Target, a bacterial DUF507 family protein: MLRTYGKQLTSAKRLARFRQAMGASPPLDDVAKQAKRRQMVERIAHEVIENLIVNAEHTPVVAAILRQMEEEFQSRFVFEYPVDGRDVQILKETQQGAQEITGAERAKVMRRLWEITLSKVDATML

Starting design, a 64-residue minibinder: MRERLRELARRVREAGGPRLARAVEAVLEIYEEAEREGVPTRELDETFARALAIFQRMFRRARH

Computed backbone of the complex, before any changes:
């Protein structure tokens, strides 16, 4: 949120009006908008999945979801939920111990987890 | 969507389900952030609708 003083707010308003009058800055980059959308989808999926796994207790549907993930990725995953509100940490178990996955691999795992969750919830809980 | 998420959170909290209500509230916060940042809504709206449907099903099931 922008900090405002009366004079600073007035200056910011004039700048915004100037940009608008000049035919606008280039629109937000479609890549940037798509990245934000993907991040928000991931965050929504985290809330749904966290509630299913942690808050709704150990149901057969949660066990089926995690088993299918293990089969598809040939890996067992551990989900760590930091108390400080950071994004969920995803660990992949290996013979050398648990290794955190990040970046594109993490995004692929989360998207697949979300898809499997939707499929299992539709088939099992309804 | 905003009003539907708020209403569900209220109903869940009244039924004694504070953890599910917290999850619904967290998604509401994401919805409000998307509005503020102008994130394109078409596919994101579908994701919100799916999340809402899942939370509604969990709430119905918890009451049984």
């Amino acid at each position: 949120m922008l900090r405002t003083y009366g004079k600073q707010l007035t200056s910011a308003k004039r700048l915004a009006r100037f940009r608008q009058a000049m035919g606008a800055s280039p629109p937000l980059d479609d890549v940037a908008k798509q990245a934000k959308r993907r991040q928000m989808v991931e965050r929504i999926a985290h809330e749904v999945i966290e509630n299913l796994i942690v808050n709704a207790e150990h149901t057969p549907v949660v066990a089926a979801i995690l088993r299918q993930m293990e089969e598809e990725f040939q890996s067992r995953f551990v989900f760590e939920y930091p108390v400080d509100g950071r994004d969920v940490q995803i660990l992949k178990e290996t013979q050398q111990g648990a290794q955190e996955i990040t970046g594109a691999e993490r995004a692929k795992v989360m998207r697949r987890l979300w898809e499997i969750t939707l499929s299992k919830v539709d088939a099992t809980m309804l | 969507m905003r009003e539907r998420l708020r209403e569900l959170a209220r109903r869940v909290r009244e039924a004694g389900g504070p953890r599910l209500a917290r999850a619904v509230e967290a998604v509401l916060e994401i919805y409000e952030e998307a509005e503020r940042e102008g994130v394109p809504t078409r596919e994101l709206d579908e994701t919100f609708a799916r999340a809402l449907a899942i939370f509604q099903r969990m709430f119905r099931r918890a009451r049984h």

The site is mostly helical. The binder's second and third helices lie against target Met40, Val41, Ile44, Val48 and Trp114, a nonpolar surface bordered by the target's charged Lys36, Arg37, Arg43, Glu47 and Asp122. All structures and binding outcomes here are computed estimates, and none has been measured.

Each trial mutates the working design, the best binder so far, and only predicted improvements carry forward.

## Trial 1: Arg50 and Arg57

Binder Arg50 touches target Leu118, while binder Arg57 forms a salt bridge with target Asp122 and touches target Leu126. Do p.Arg50Gln and p.Arg57Lys make a better or a worse binder?

Result: A better binder, by prediction, and both mutations are kept. Gln50 and Lys57 retain the same partners, so the contacts do not explain the gain.

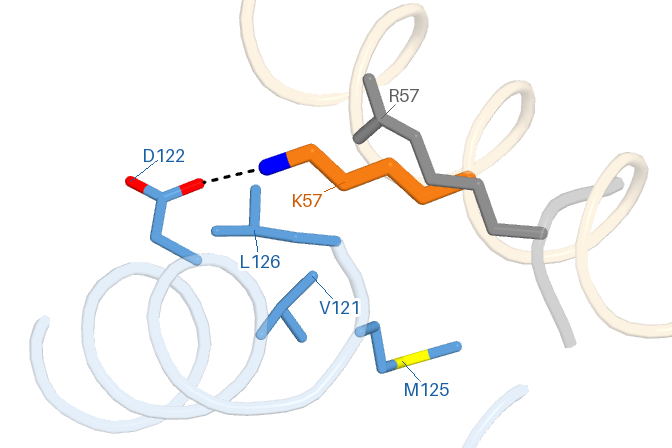
p.Arg57Lys, with the old side chain gray, the new one orange, and target Val121, Asp122, Met125 and Leu126 blue. Throughout, dashed lines are the polar contacts of just the one model drawn; the text follows the consensus of the predictions, so the two can differ.

## Trial 2: Pro40

Pro40, in the binder's loop, rests against target Lys33. Could p.Pro40Trp weaken the interaction?

Result: Unlikely; predicted binding stays similar, and Pro40 remains. Tryptophan only grazes target Arg37, which gains contacts with binder Val39 and Thr41 but loses those with binder Glu43 and Leu44. These changes may cancel.

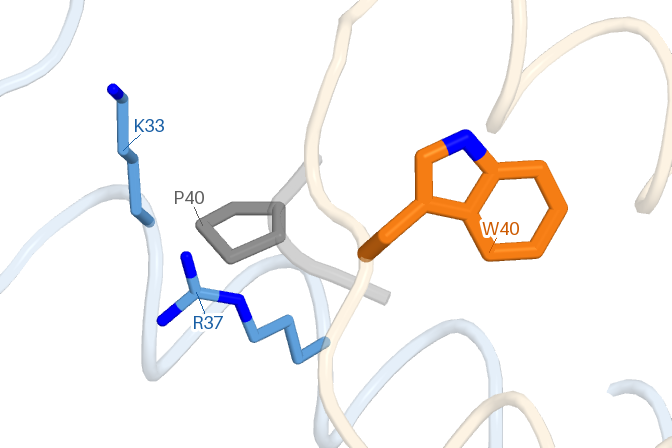
p.Pro40Trp near target Lys33 and Arg37.

## Trial 3: Thr47

Thr47, in the binder's third helix, touches target Ile44. Is p.Thr47Trp better, worse or the same as the working design?

Result: Far worse, as modelled. Tryptophan meets target Val41 instead, and binder Val27 also loses target Ile44. The large ring probably disrupts a close fit between helices.

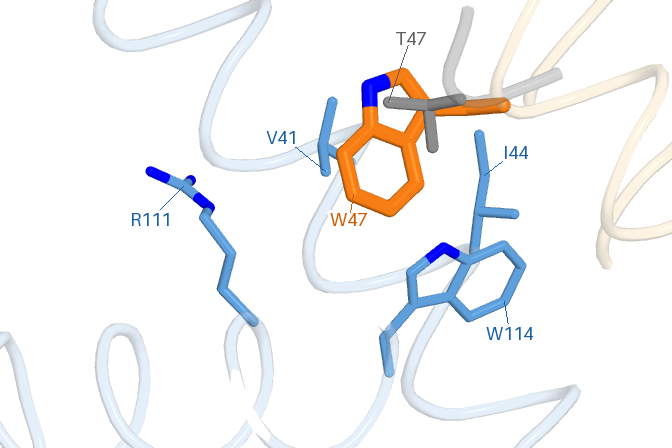
p.Thr47Trp among target Val41, Ile44, Arg111 and Trp114.

## Trial 4: Ala51

One turn along, binder Ala51 lightly brushes target Ile44, Val48 and Trp114. Does p.Ala51Leu give a better or a worse binder?

Result: A far worse one is predicted. The variant cannot be placed reliably on the target, so its contacts are unknown. Alanine's light contacts may conceal a space too tight for leucine.

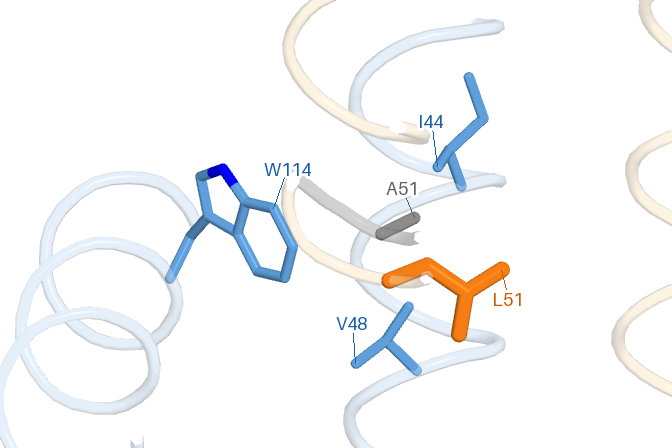
p.Ala51Leu overlaid on the earlier pose, with target Ile44, Val48 and Trp114.

## Trial 5: Glu33

Glu33, in the binder's second helix, forms salt bridges with target Lys36 and Arg43 and touches target Met40. Could p.Glu33Trp weaken binding?

Result: Yes, a large loss is predicted, and no dependable binding arrangement emerges. Replacing an acid with a bulky neutral ring plausibly sacrifices attraction to this positive patch.

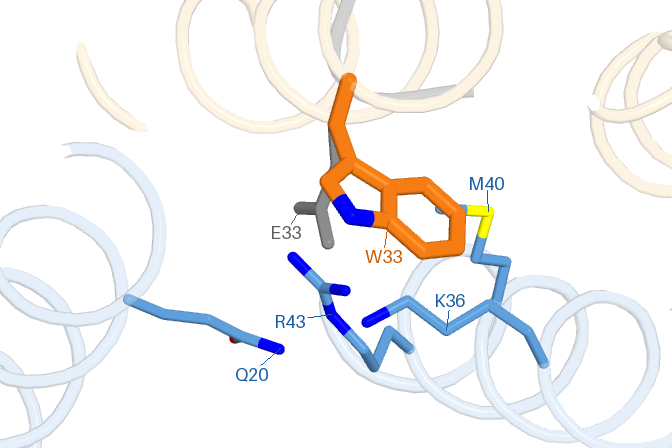
p.Glu33Trp overlaid on the earlier pose, with target Lys36, Met40 and Arg43.

## Trial 6: Ala26

In the same helix, binder Ala26 lies against target Glu47. How does p.Ala26Met compare with the working design?

Result: Far worse in prediction, with its placement on the target uncertain. The helix may approach too closely here to admit a long side chain.

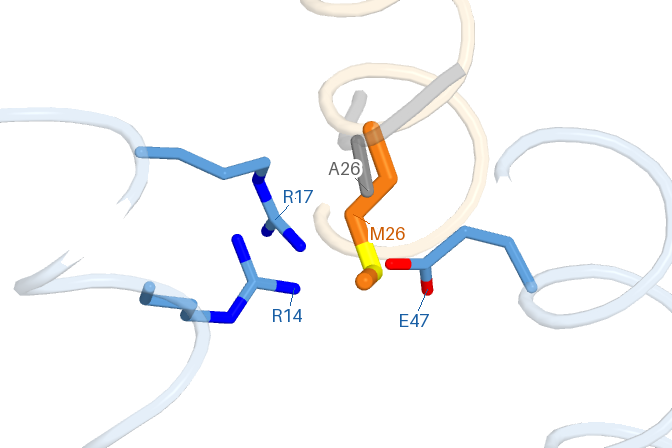
p.Ala26Met overlaid on the earlier pose, with target Arg14, Arg17 and Glu47.

## Trial 7: Phe48

Phe48, in the binder's third helix, contacts target Ile44. Does p.Phe48Tyr improve or worsen the binder?

Result: It is predicted to worsen it. Tyrosine keeps that contact, leaving the loss unexplained, though its hydroxyl may suit nonpolar surroundings poorly.

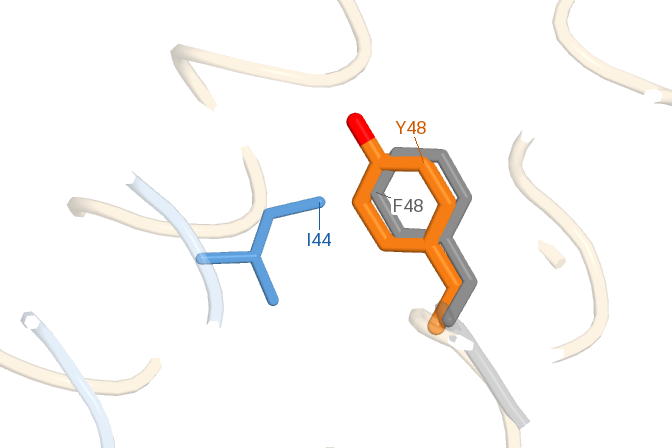
p.Phe48Tyr beside target Ile44.

## Trial 8: Ala23

Ala23, in the binder's second helix, touches target Asn51. Could p.Ala23Gly weaken the interaction?

Result: Unlikely; it is expected to strengthen it, and the mutation is kept. Glycine only skims target Glu47 and Asn51, while binder Phe55 now reaches that asparagine. Removing the methyl group may let neighbours settle closer, outweighing glycine's usual cost to helix stability.

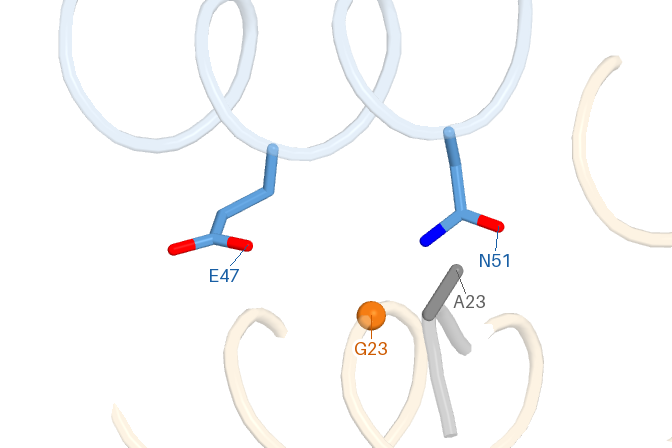
p.Ala23Gly beside target Glu47 and Asn51.

## Trial 9: Arg19 and Pro40

Arg19, in the binder's second helix, touches target Val54 and has a backbone hydrogen bond to target Asn51. Binder Pro40 now lacks a consistent partner. Is p.Arg19His with p.Pro40Leu better, worse or the same?

Result: Better, as computed, and both carry forward. His19 hydrogen-bonds to target Glu50 and retains target Val54, while binder Leu20 gains target Asn51. Leu40 makes no lasting contact, but target Arg37 trades partners much as in trial 2. That trade brought no gain there, which hints at His19 without isolating it.

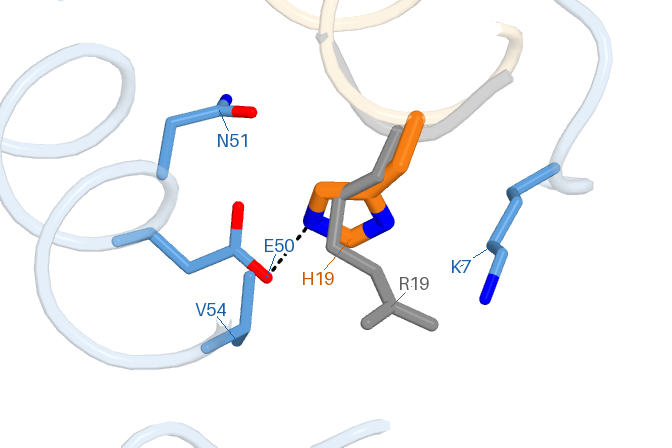
p.Arg19His, with the old binder overlaid on the new pose, near target Glu50, Asn51 and Val54.

## Trial 10: Ile54 and Lys57

In the third helix, binder Ile54 contacts target Val48, Trp114 and Val121. Binder Lys57 pairs with target Asp122 and touches target Met125 and Leu126. Do p.Ile54Phe and p.Lys57Thr make a better or a worse binder?

Result: A far worse binder, by prediction. Phe54 leaves target Trp114 and reaches target Asn51, Leu52 and Thr117, while binder Met58 loses target Val48 and Asn51. Thr57 cannot form the salt bridge. Crowding, lost charge or both could be responsible.

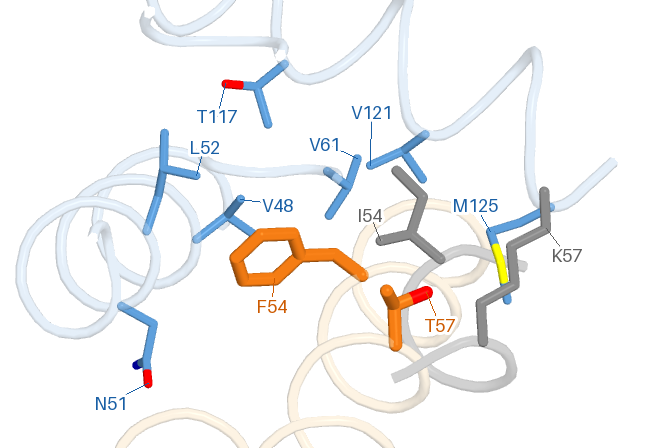
p.Ile54Phe and p.Lys57Thr with target Val48, Asn51, Leu52, Thr117, Val121 and Met125.

## Trial 11: Ala34 and Arg61

Binder Ala34 touches target Met40. Near the binder's end, Arg61 forms a salt bridge with target Glu57 and rests on target Met125. Could p.Ala34Val and p.Arg61Asn weaken binding?

Result: Yes, weaker binding is predicted. Val34 keeps target Met40, but binder Val39 loses it. The short, neutral Asn61 gives up the bridge and scarcely reaches target Met125. Either mutation might account for the decline.

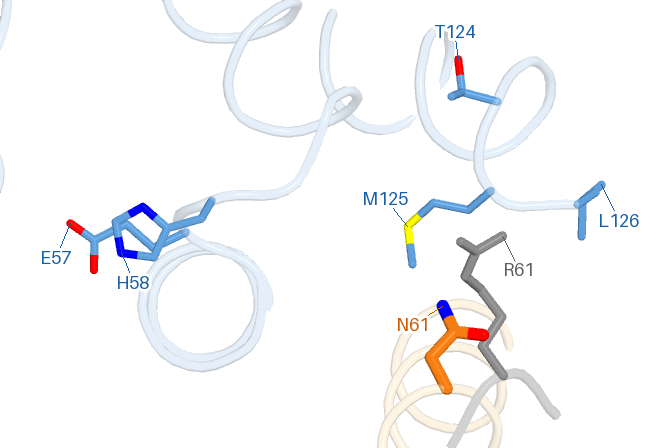
p.Arg61Asn near target Glu57, His58 and Met125.

## Trial 12: Glu32

Glu32, in the binder's second helix, has no regular target partner. Is p.Glu32Lys better, worse or the same as the working design?

Result: About the same in prediction, so Glu32 stays. Lysine also finds no partner, probably explaining why charge reversal is tolerated. Elsewhere, binder Gln50 gains a hydrogen bond to target Trp114, and binder Leu20 loses target Asn51.

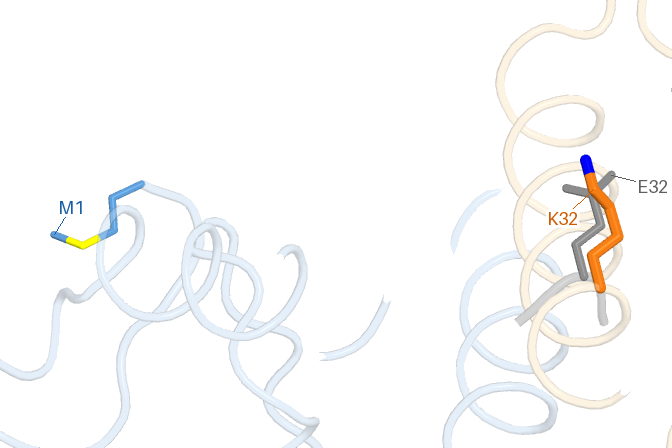
p.Glu32Lys with target Met1.

## Trial 13: Glu25 and Lys57

Binder Glu25, in the second helix, makes no persistent target contact, while binder Lys57 engages target Asp122, Met125 and Leu126. Do p.Glu25Phe and p.Lys57Arg improve or worsen the binder?

Result: They are predicted to worsen it. Phe25 gains no partner, and Arg57 keeps only the salt bridge. Lysine may fit better here, consistent with trial 1, but neither trial changes it alone.

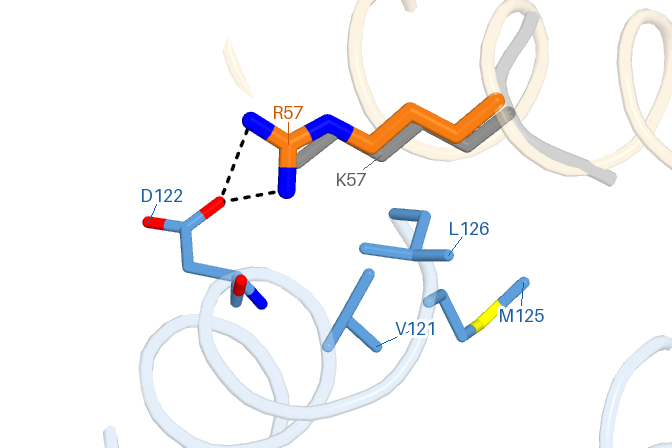
p.Lys57Arg with target Val121, Asp122, Met125 and Leu126.

## Trial 14: Ala26 and Phe55

Binder Ala26 touches target Glu47, and binder Phe55, in the third helix, lies against target Glu47 and Val48. Could p.Ala26Pro and p.Phe55Trp weaken the interaction?

Result: Yes, the modelled interaction is far weaker. The binder repositions, with Pro26 still against target Glu47 and Trp55 touching target Val48 and hydrogen-bonding to target Asn51. Proline may distort its helix, or the larger ring may displace its neighbours.

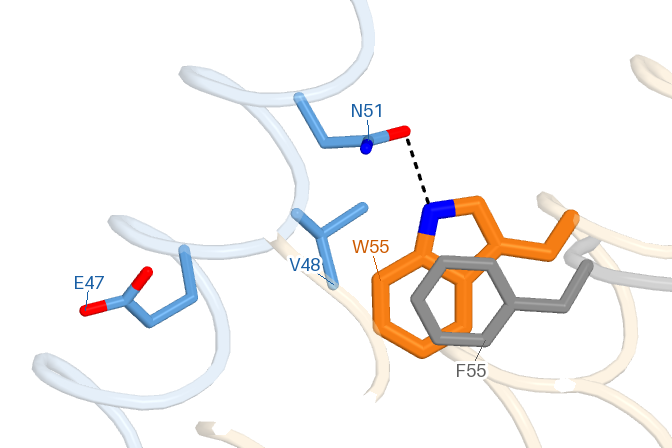
p.Phe55Trp with target Glu47, Val48 and Asn51.

## Trial 15: Ile54

Binder Ile54 sits among target Val48, Trp114 and Val121. How does p.Ile54Val compare with the working design?

Result: It is predicted to be better, and is kept. Valine retains target Val48 and Val121 but drops target Trp114. The contacts alone do not explain the gain; a smaller branched side chain may relieve crowding.

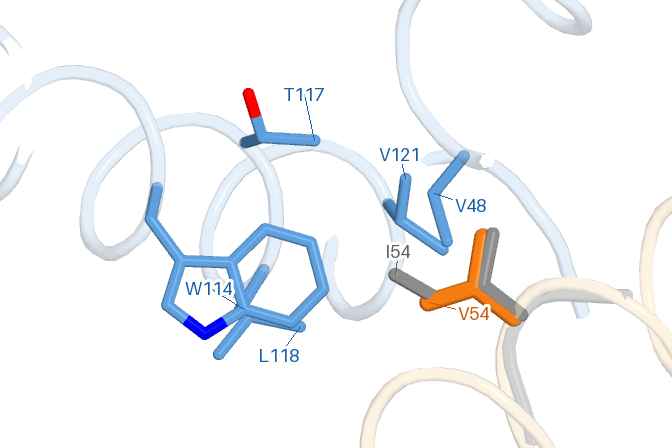
p.Ile54Val among target Val48, Trp114, Leu118 and Val121.

## Trial 16: Glu37 and Phe55

Binder Glu37, late in the second helix, forms a salt bridge with target Lys36, and binder Phe55 contacts target Glu47 and Val48. Do p.Glu37Asn and p.Phe55Tyr give a better or a worse binder?

Result: A worse one, as computed. Asn37 loses the bridge, Tyr55 trades target Glu47 for target Asn51, and binder His19 loses its bond to target Glu50. Both the missing charge and the added hydroxyl are plausible causes.

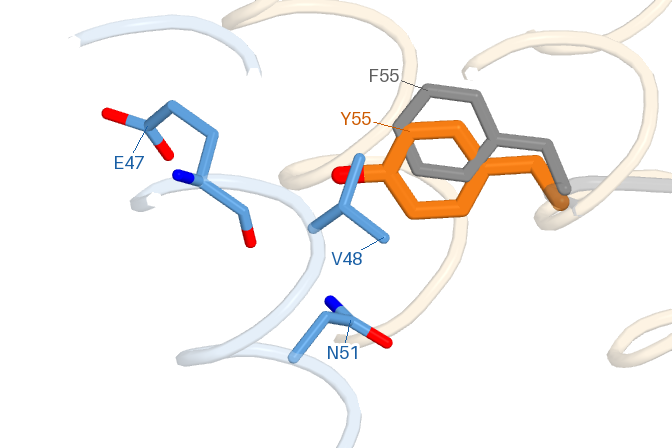
p.Phe55Tyr with target Glu47, Val48 and Asn51.

## Trial 17: His19 and Thr47

Binder His19 hydrogen-bonds to target Glu50 and touches target Val54, while binder Thr47 now meets target Val41, Ile44 and Trp114. Could p.His19Arg and p.Thr47Ala weaken binding?

Result: Yes, that is the prediction. Arg19 keeps target Val54 without the hydrogen bond, and Ala47 hardly reaches threonine's partners. Either loss could matter.

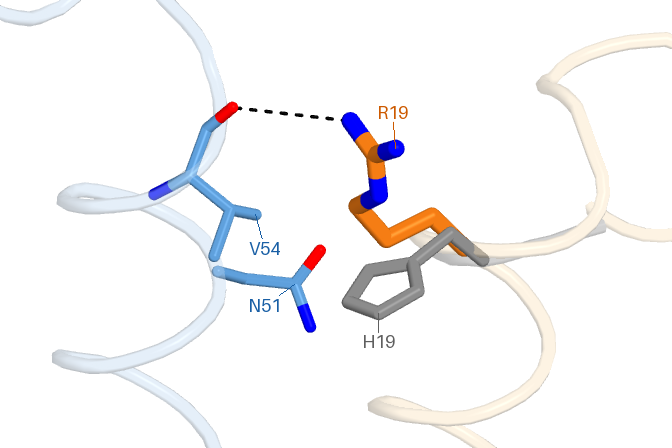
p.His19Arg, with the old binder overlaid on the new pose, near target Asn51 and Val54.

## Trial 18: Met58

Met58, in the binder's third helix, spans target Val48, Asn51 and Leu52. Is p.Met58Leu better, worse or the same as the working design?

Result: Worse, as modelled. Leucine exchanges target Val48 for target Leu126, and binder Lys57 swaps its salt bridge for a hydrogen bond to the backbone of target Val121. Methionine's flexible, unbranched chain probably fits this surface better.

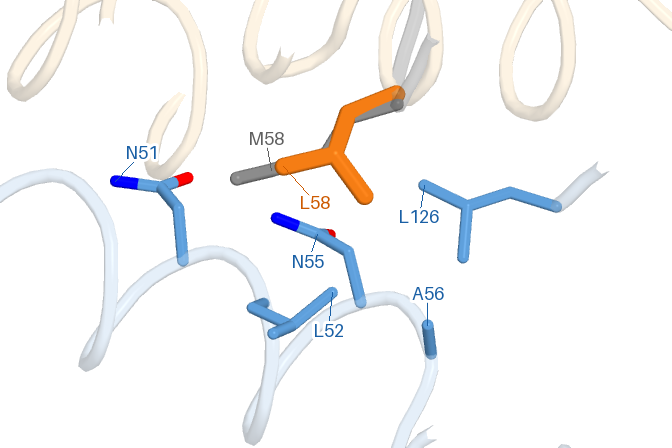
p.Met58Leu, with the old binder overlaid on the new pose, near target Asn51, Leu52 and Leu126.

## Trial 19: Ile30 and Leu44

Ile30, in the binder's second helix, contacts target Met40, Arg43 and Ile44, and Leu44, in its third, touches target Met40. Do p.Ile30Tyr and p.Leu44Asp make a better or a worse binder?

Result: A worse binder is predicted. It sits differently, with Tyr30 leaving target Met40 and Ile44 for target Leu15, Phe18 and Glu47. Binder Asp44 gains a salt bridge with target Arg37, apparently too little to offset the disturbed nonpolar fit.

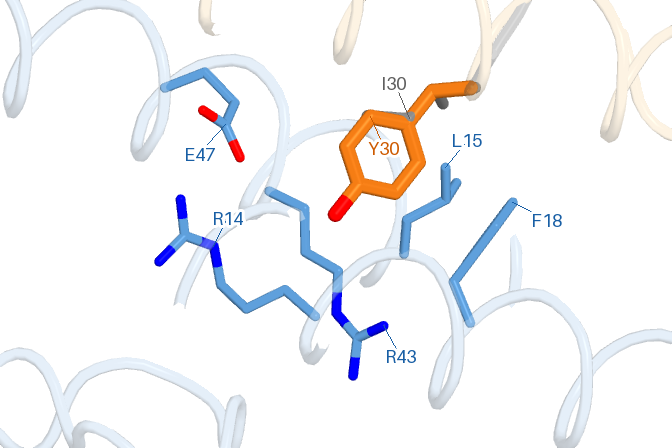
p.Ile30Tyr, with the old binder overlaid on the new pose, near target Leu15, Phe18, Arg43 and Glu47.

## The final design

The best design comes from trial 15 and carries p.Arg19His, p.Ala23Gly, p.Pro40Leu, p.Arg50Gln, p.Ile54Val and p.Arg57Lys. It is predicted to bind far better than the starting design, with a confidently modelled interface.

Final sequence: MRERLRELARRVREAGGPHLARGVEAVLEIYEEAEREGVLTRELDETFAQALAVFQKMFRRARH

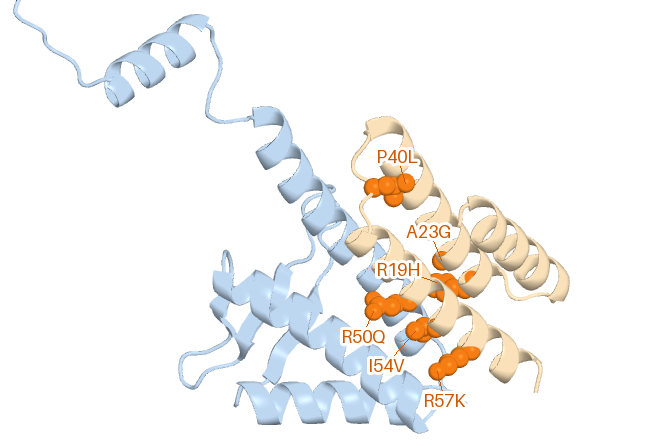
The final complex, with the target pale blue, the binder pale orange and side chains that differ from the start as orange spheres.

## What does this target want from a binder?

The predictions favor a closely fitted, largely nonpolar centre. Binder Val27, Ile30, Leu44, Thr47 and Phe48 cover the patch around target Met40 and Ile44, while binder Val54, Phe55 and Met58 surround target Val48. Single mutations support glycine at binder position 23, alanine at 26 and 51, valine over isoleucine at 54, phenylalanine over tyrosine at 48 and methionine over leucine at 58.

At the rim, they favor complementary polar groups: binder Glu33 and Glu37 facing the patch of target Lys36 and Arg43, binder Lys57 facing target Asp122, and hydrogen bonds from binder His19 and Gln50 to target Glu50 and Trp114, respectively. Except for Glu33, these preferences rest on paired mutations and are less certain.

Binder positions 32 and 40 appear tolerant. The predictions argue most strongly against added bulk at binder positions 26, 33, 47 and 51, and they caution against accepting a new hydrogen bond or salt bridge at the cost of the central fit.